# Designing a minibinder against very short patch repair endonuclease

A surface that mixes exposed aromatic rings with acidic and basic side chains poses an awkward chemical problem. A binder has to cover the greasy parts while compensating the polar groups it takes away from water. The site here was such a surface, on very short patch repair endonuclease from Bacilli, and the binder was a helical miniprotein of 72 residues. All structures and binding outcomes below came from prediction, and none was measured.

Target sequence: MADRITKEQRRKNMAAIRSVSKLETQFSKALWKKGIRYRRNVRKLFGSPDISIEKYKVVIFIDSCFWHKCPLHFTRPKSNQEFWDKKISRNVERDKEVTNYYEENDWNIIRFWEHEVRKDFEATVSKAVEFINNARIQKSNNRPFNKG

Starting binder: MTEEEKKFKKILKKLKKLIEEIDDNSNREFEMALMAAAYFFDNGEYEKAKKLLRYAESKGNKDAVKPILKLI

Co-folded model of the target and the binder:
Amino acid sequence: MADRITKEQRRKNMAAIRSVSKLETQFSKALWKKGIRYRRNVRKLFGSPDISIEKYKVVIFIDSCFWHKCPLHFTRPKSNQEFWDKKISRNVERDKEVTNYYEENDWNIIRFWEHEVRKDFEATVSKAVEFINNARIQKSNNRPFNKG
Amino acid sequence: MTEEEKKFKKILKKLKKLIEEIDDNSNREFEMALMAAAYFFDNGEYEKAKKLLRYAESKGNKDAVKPILKLI
Repeated sequence: MADRITKEQRRKNMAAIRSVSKLETQFSKALWKKGIRYRRNVRKLFGSPDISIEKYKVVIFIDSCFWHKCPLHFTRPKSNQEFWDKKISRNVERDKEVTNYYEENDWNIIRFWEHEVRKDFEATVSKAVEFINNARIQKSNNRPFNKG
Repeated sequence: MTEEEKKFKKILKKLKKLIEEIDDNSNREFEMALMAAAYFFDNGEYEKAKKLLRYAESKGNKDAVKPILKLI
């Protein structure tokens, strides 16, 4: 009998890769419908955030549970483990470097795990909207006072 | 091992080398597509891997990917 568990895991991994891209698109569309205007996948911004609003210094990342070593859902690949361990560890290091960069440069950064977005899509969208709106308010309140 | 399998094993080696050389500030979509392609090459899912490699080419450094695609 063929190894159905191994084939099923391979199929799940491919579906997960494609469905993360779909999920990011659905998330972005939900923000757009709520009146949020943003850029997607801006490569010139460090770490290429999935969504950015430079005017308010906002960046949003949606992290794949596999590629970013989610504590709950990460599944170690079955072959070429040294190569994959090294590459996935580098992704985790880069995530930390990116987050630190934005925090140190006074950007508003928020990261969502793929599983969080899937578990409660509407709650996660609401968190992002609130996060963005707080950044807008913070920018307005920080406008320097001008003496005539 | 078939000649096709030898060819794809060679392609995987080149692809893994490319992935290791990717600049940290590179296109995230490009890097993830390359890693996914390598993953499927590693597991013998060659047609899926080819499609992902073409997707990666469309999202990033075409000069780096095109030589690998020509081996297919």

The binder's second helix supplied most of the starting interface, with help from its first helix and the loop between them. Each mutant was made from the current lead, initially the starting binder, and compared with it.

## 1. E31G

Per the model, E31G probably impaired recognition of the target. Binder E31, in helix 2, had formed salt bridges with target K87 and R94. Glycine removes that carboxylate and also tends to destabilize helices, so either effect could have contributed. The mutant had no reliable modelled placement, and the starting design was kept.

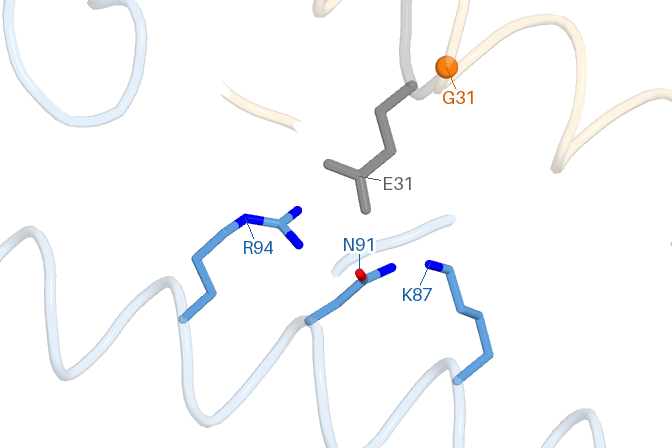
E31G is shown near target K87, N91 and R94, with the old side chain in gray, the new in orange and target residues in blue. Only one of the repeated predictions is pictured each time, with dashes for its possible hydrogen bonds; the text counts only contacts that most of the models share.

## 2. I19M+M35W

With I19M+M35W, predicted binding deteriorated. Binder I19, in helix 1, had rested against target F83 and K87, while binder M35, in helix 2, lay against target W67, W84 and K87. A rigid tryptophan may not fit where flexible methionine did, but the mutant could not be positioned with confidence, and neither mutation was tried alone. Both were dropped.

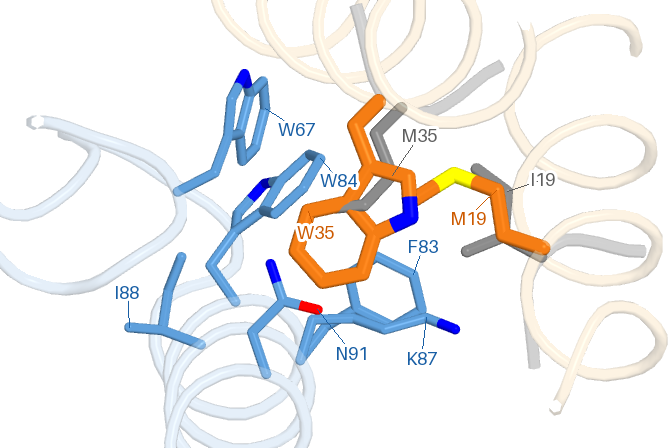
I19M and M35W are shown with target W67, F83, W84 and K87.

## 3. A38V

A38V left the binder no more or less sticky in the prediction. Binder A38, in helix 2, had touched target W84. Valine offers more nonpolar surface, but the mutant's binding arrangement was uncertain, so this was weak evidence that the extra bulk fitted. Alanine stayed.

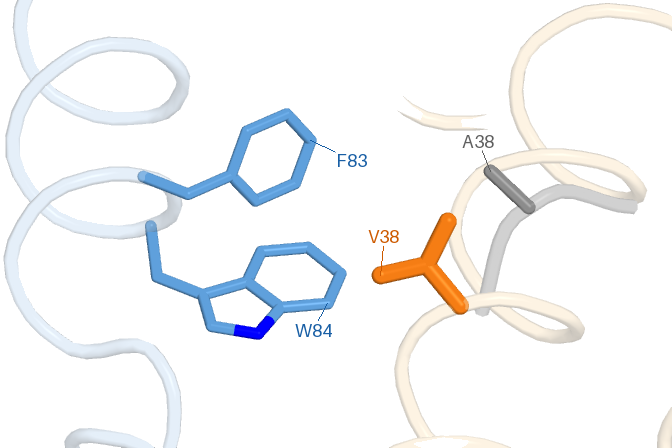
A38V is shown beside target F83 and W84.

## 4. E29R

According to the model, E29R greatly enhanced recognition. Binder E29, in helix 2, had only grazed target N41. Arginine lay against that residue, hydrogen-bonded to it and formed a salt bridge with target D50. Replacing an acid near a target carboxylate with a complementary charge plausibly helped.

The binder also shifted, so the benefit may not have been purely local. In its loop, D23 gained salt bridges with target R90 and R94, and N25 gained a hydrogen bond to target R94. Binder D24 lost its bridge to target R94 but escaped the like charge of target E97. This mutant became the current lead.

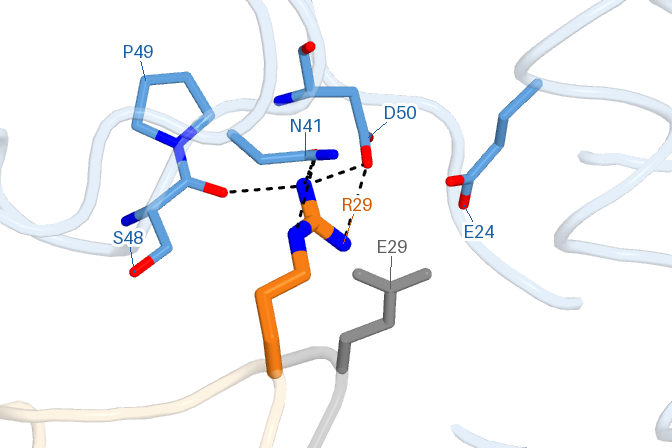
E29R is shown among target E24, N41, S48 and D50.

## 5. M32E

With M32E, computed binding improved over the current lead. Both methionine and glutamate at this helix 2 position rested on target W67, so the direct contact did not explain the gain. Nearby, binder R28 acquired a salt bridge with target D63, although it also approached the like-charged target R111. Binder R29 traded target N41 for a hydrogen bond to the backbone of target I62. The glutamate may have helped arrange these arginines. M32E was carried forward alongside E29R.

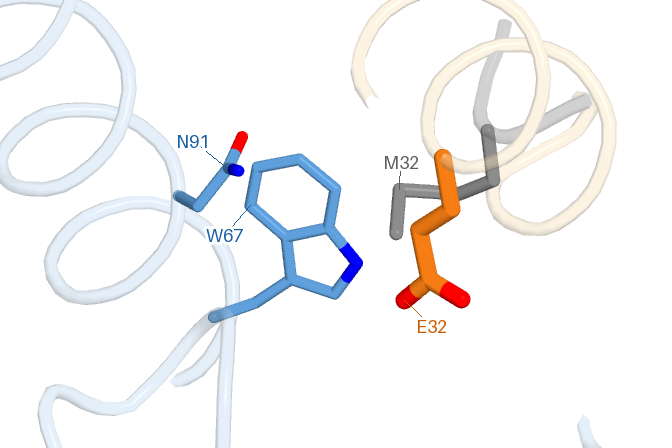
M32E is shown next to target W67 and N91.

## 6. R28H

R28H made the modelled binder about as sticky as the current lead. Binder R28, in helix 2, had contacted target F61 and paired with target D63. Histidine kept the F61 contact and hydrogen-bonded to target D50 and the backbone of target G47. These bonds, and relief from the charge of target R111, may have offset the lost salt bridge. Arginine was retained.

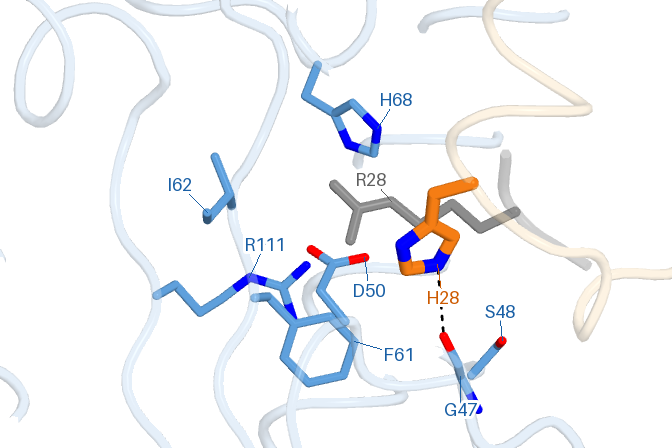
R28H is shown with target G47, D50, F61 and R111.

## 7. R29K+A38K

Per the model, R29K+A38K probably weakened recognition. At binder position 29, lysine preserved the salt bridges with target E24 and D50 and touched target N41, but lost the hydrogen bond to the target's I62 backbone. Binder K38 lay against target F83 as well as W84. Binder K16 and D42 lost hydrogen bonds to target N80 and S79, respectively, so the longer side chain at 38 may have disturbed that loop contact. The effects could not be separated, and neither mutation was kept.

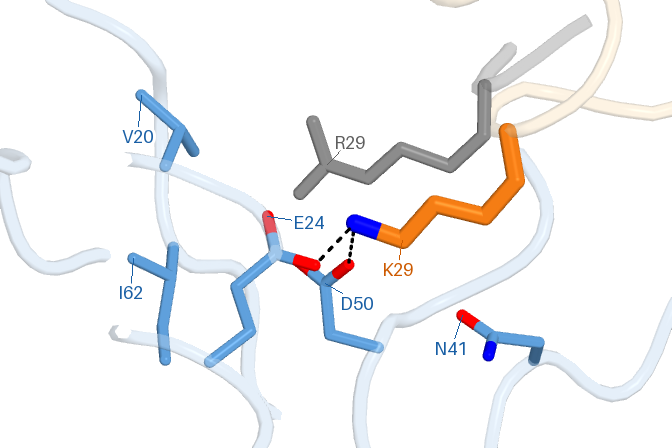
R29K is shown near target E24, N41, D50 and I62.

## 8. F40S

Predicted binding held steady with F40S. Binder F40, in helix 2, had covered target M14 and I17, whereas serine reached only M14. Binder D42 also gained a hydrogen bond to target W84. Losing a whole ring at no clear cost suggested that this nonpolar patch contributed little. The current lead was unchanged.

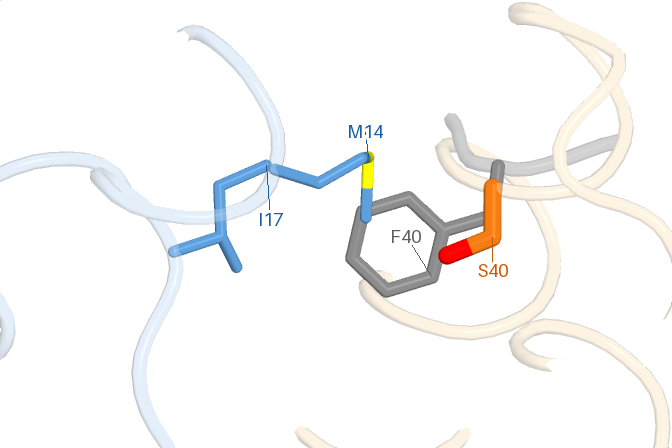
F40S is shown beside target M14 and I17.

## 9. R28E+R29M

R28E+R29M rendered the binder far less sticky in the prediction. The binder's arginines had formed salt bridges with target E24, D50 and D63, and all were lost. Binder E28 merely brushed target S48 and H68, while binder M29 settled against target S21. An acid and a nonpolar side chain presumably made poor partners for this carboxylate-rich pocket, though their separate shares were unknown. The pair was discarded.

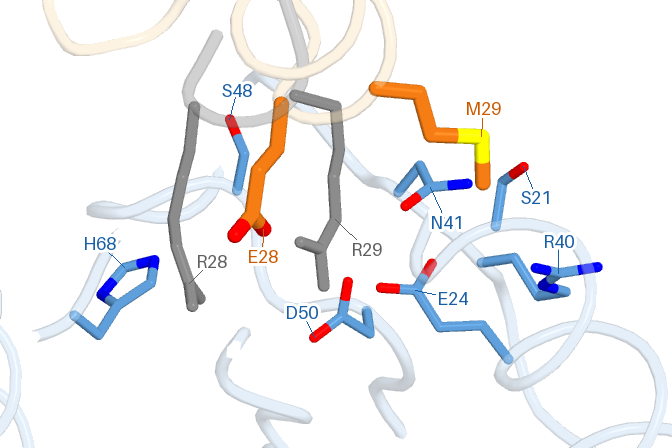
R28E and R29M are shown with target S21, E24, S48, D50 and H68.

## 10. F40L

By the model's estimate, F40L probably left recognition intact. Leucine scarcely reached target M14 and gave up the phenylalanine's contact with target I17. Binder E45 also lost touch with target M14. As with serine, reduced coverage here seemed to matter little. F40 remained in the current lead.

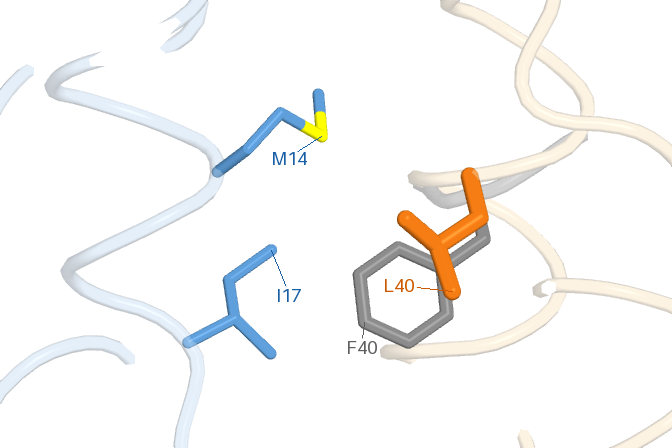
F40L is shown near target M14 and I17.

## 11. R29N+A36S

With R29N+A36S, expected binding stayed level with the current lead. Binder N29 hydrogen-bonded to target N41, giving up arginine's links to target E24, D50 and I62. In the same helix, binder S36 hydrogen-bonded to target W67, which alanine had hardly touched. Binder N25 gained contacts with target F46 and R94. These additions may have compensated, but a positive charge at 29 was evidently dispensable in this combination. Neither mutation was adopted.

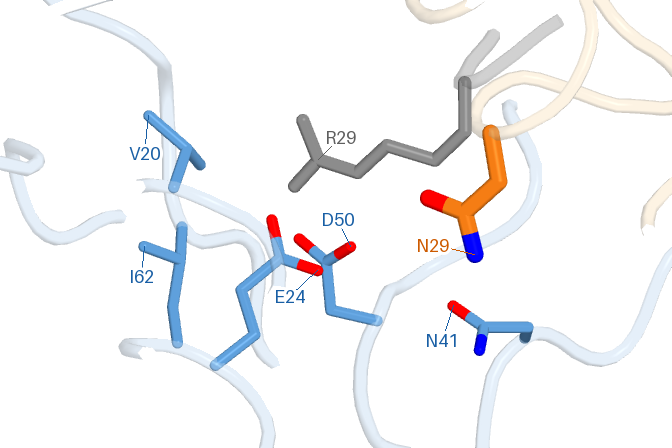
R29N is shown among target E24, N41, D50 and I62.

## 12. L12K+D42F

L12K+D42F made the binder stickier in the prediction. In binder helix 1, L12 had barely reached target N80, but lysine hydrogen-bonded to it, while binder K16 lost its own bond there. In helix 2, D42 had hydrogen-bonded to target S79 and N80. Phenylalanine instead nestled against target N80, F83 and W84, and binder N43 picked up a hydrogen bond to target S79.

The combination plausibly buried more aromatic surface while still satisfying the target's polar loop. Neither mutation could be credited alone, and both joined the current lead.

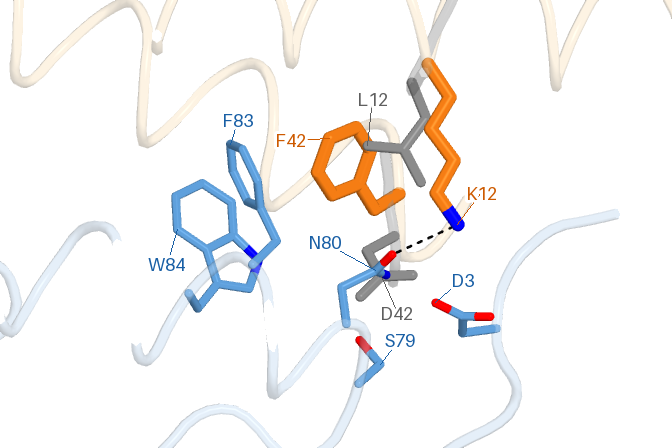
L12K and D42F are shown with target S79, N80, F83 and W84.

## 13. F8Y+D24V

Per the model, F8Y+D24V probably left recognition unchanged. Binder position 8, in helix 1, made no persistent target contact with either ring. In the binder's loop, D24 had formed salt bridges with target R90 and R94, whereas valine lay against target F46 and R94. Nonpolar contact may have made up for the lost charge pairing. Neither mutation was retained.

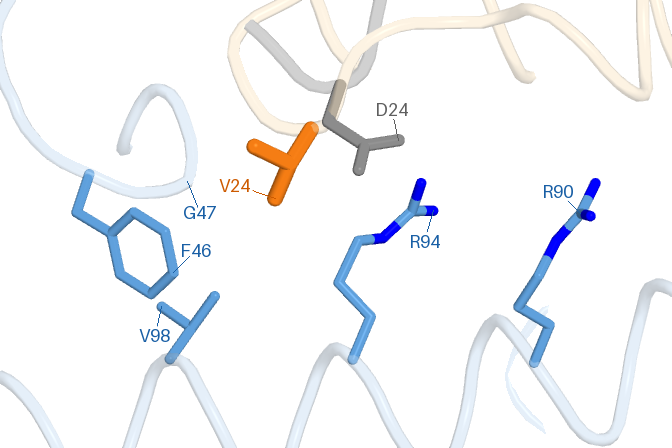
D24V is shown near target F46, R90 and R94.

## 14. K16I+D24V

Computed binding held steady with K16I+D24V. Isoleucine at binder position 16, in helix 1, rested on target F83 just as lysine had, although binder E20 lost contact with that ring. Binder V24 again exchanged salt bridges for contact with target F46 and R94. The more hydrophobic pair offered no evident advantage and was set aside.

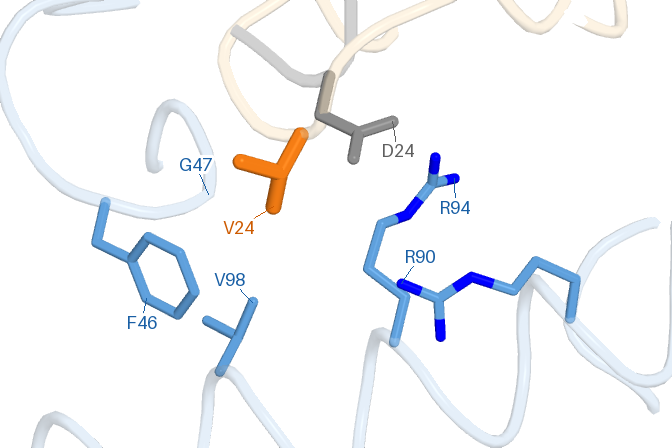
D24V is shown with target F46, R90, R94 and V98.

## 15. K16I+S26T

K16I+S26T left the modelled binder no more or less sticky. Binder I16 again touched target F83, and binder E20 again lost it. In the binder's loop, S26 had skimmed target N41 and S48, and threonine only skimmed S48. Binder D24 gained contact with target F46 but approached the like-charged target E97. These small exchanges apparently balanced, and the current lead stood.

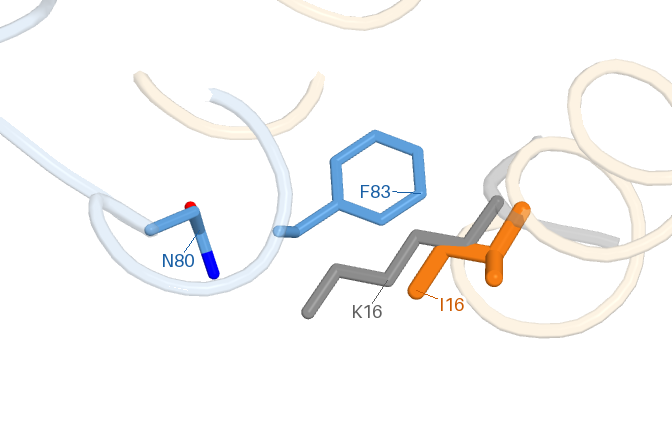
K16I is shown beside target N80 and F83.

## 16. R28F

According to the model, R28F severely impaired recognition. In the current lead, binder R28 lay against target S48, D50 and F61, formed salt bridges with target D50 and D63, and hydrogen-bonded to the target's I62 backbone. Phenylalanine lost all of these and rested on target G47 and R94 instead. Binder D24 also lost its salt bridges, although binder D23 gained one with target R90.

Because histidine had been tolerated earlier, the likely problem was the loss of hydrogen-bond donors in a polar pocket, more than the ring shape or the loss of charge alone. Arginine stayed.

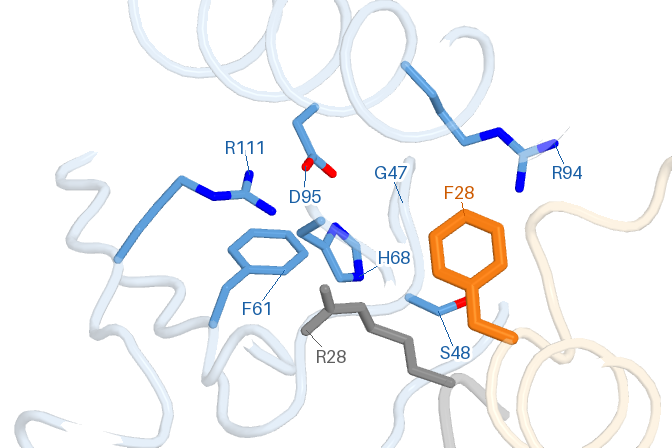
R28F is shown among target G47, S48, F61, R94 and R111.

## 17. D24V

With D24V alone, predicted binding matched the current lead. Valine once more lay against target F46 and R94 in place of aspartate's salt bridges with target R90 and R94. This isolated the exchange and supported the view that either chemistry could serve in this loop. Aspartate was kept.

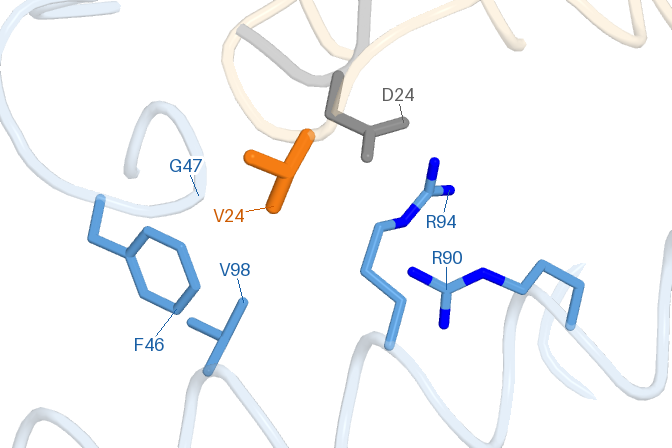
D24V is shown next to target F46, G47, R90 and R94.

## What the target wants from a binder

The best design was mutant 12, carrying L12K+E29R+M32E+D42F. It was predicted to bind far better than the start, with a confidently modelled interface.

Final binder: MTEEEKKFKKIKKKLKKLIEEIDDNSNRRFEEALMAAAYFFFNGEYEKAKKLLRYAESKGNKDAVKPILKLI

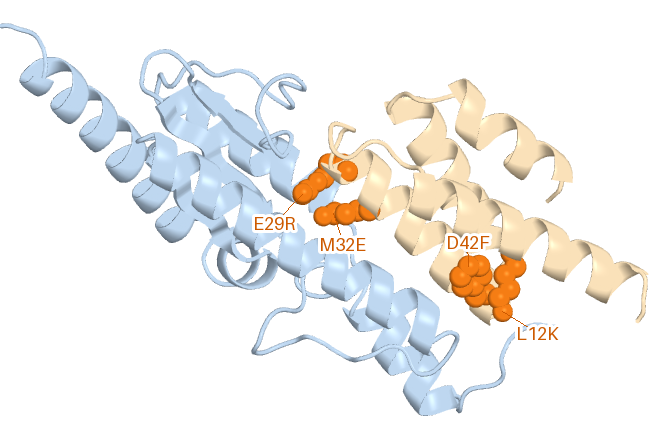
The final complex is shown with the target in pale blue, the binder in pale orange and side chains that differ from the start as orange spheres.

The predictions favored hydrogen-bond donors facing the target's acidic pocket around E24, D50 and D63. Binder position 28 suited arginine or histidine. Arginine at binder position 29 brought the largest gain, although asparagine served when accompanied by A36S. Beside these, glutamate was favored at binder position 31, opposite target K87 and R94, and preferred over methionine at 32.

On the target's aromatic patch of W67, F83 and W84, the favored binder placed nonpolar I19, M35 and A38, with F42 introduced together with a K12 that reached target N80. Binder positions 16, 24 and 40 tolerated quite different side chains without predicted gain.

The predictions argued most strongly against phenylalanine at binder position 28 and against an acid there paired with methionine at 29. They also disfavored glutamate at 29, glycine at 31, and the combinations I19M+M35W and R29K+A38K.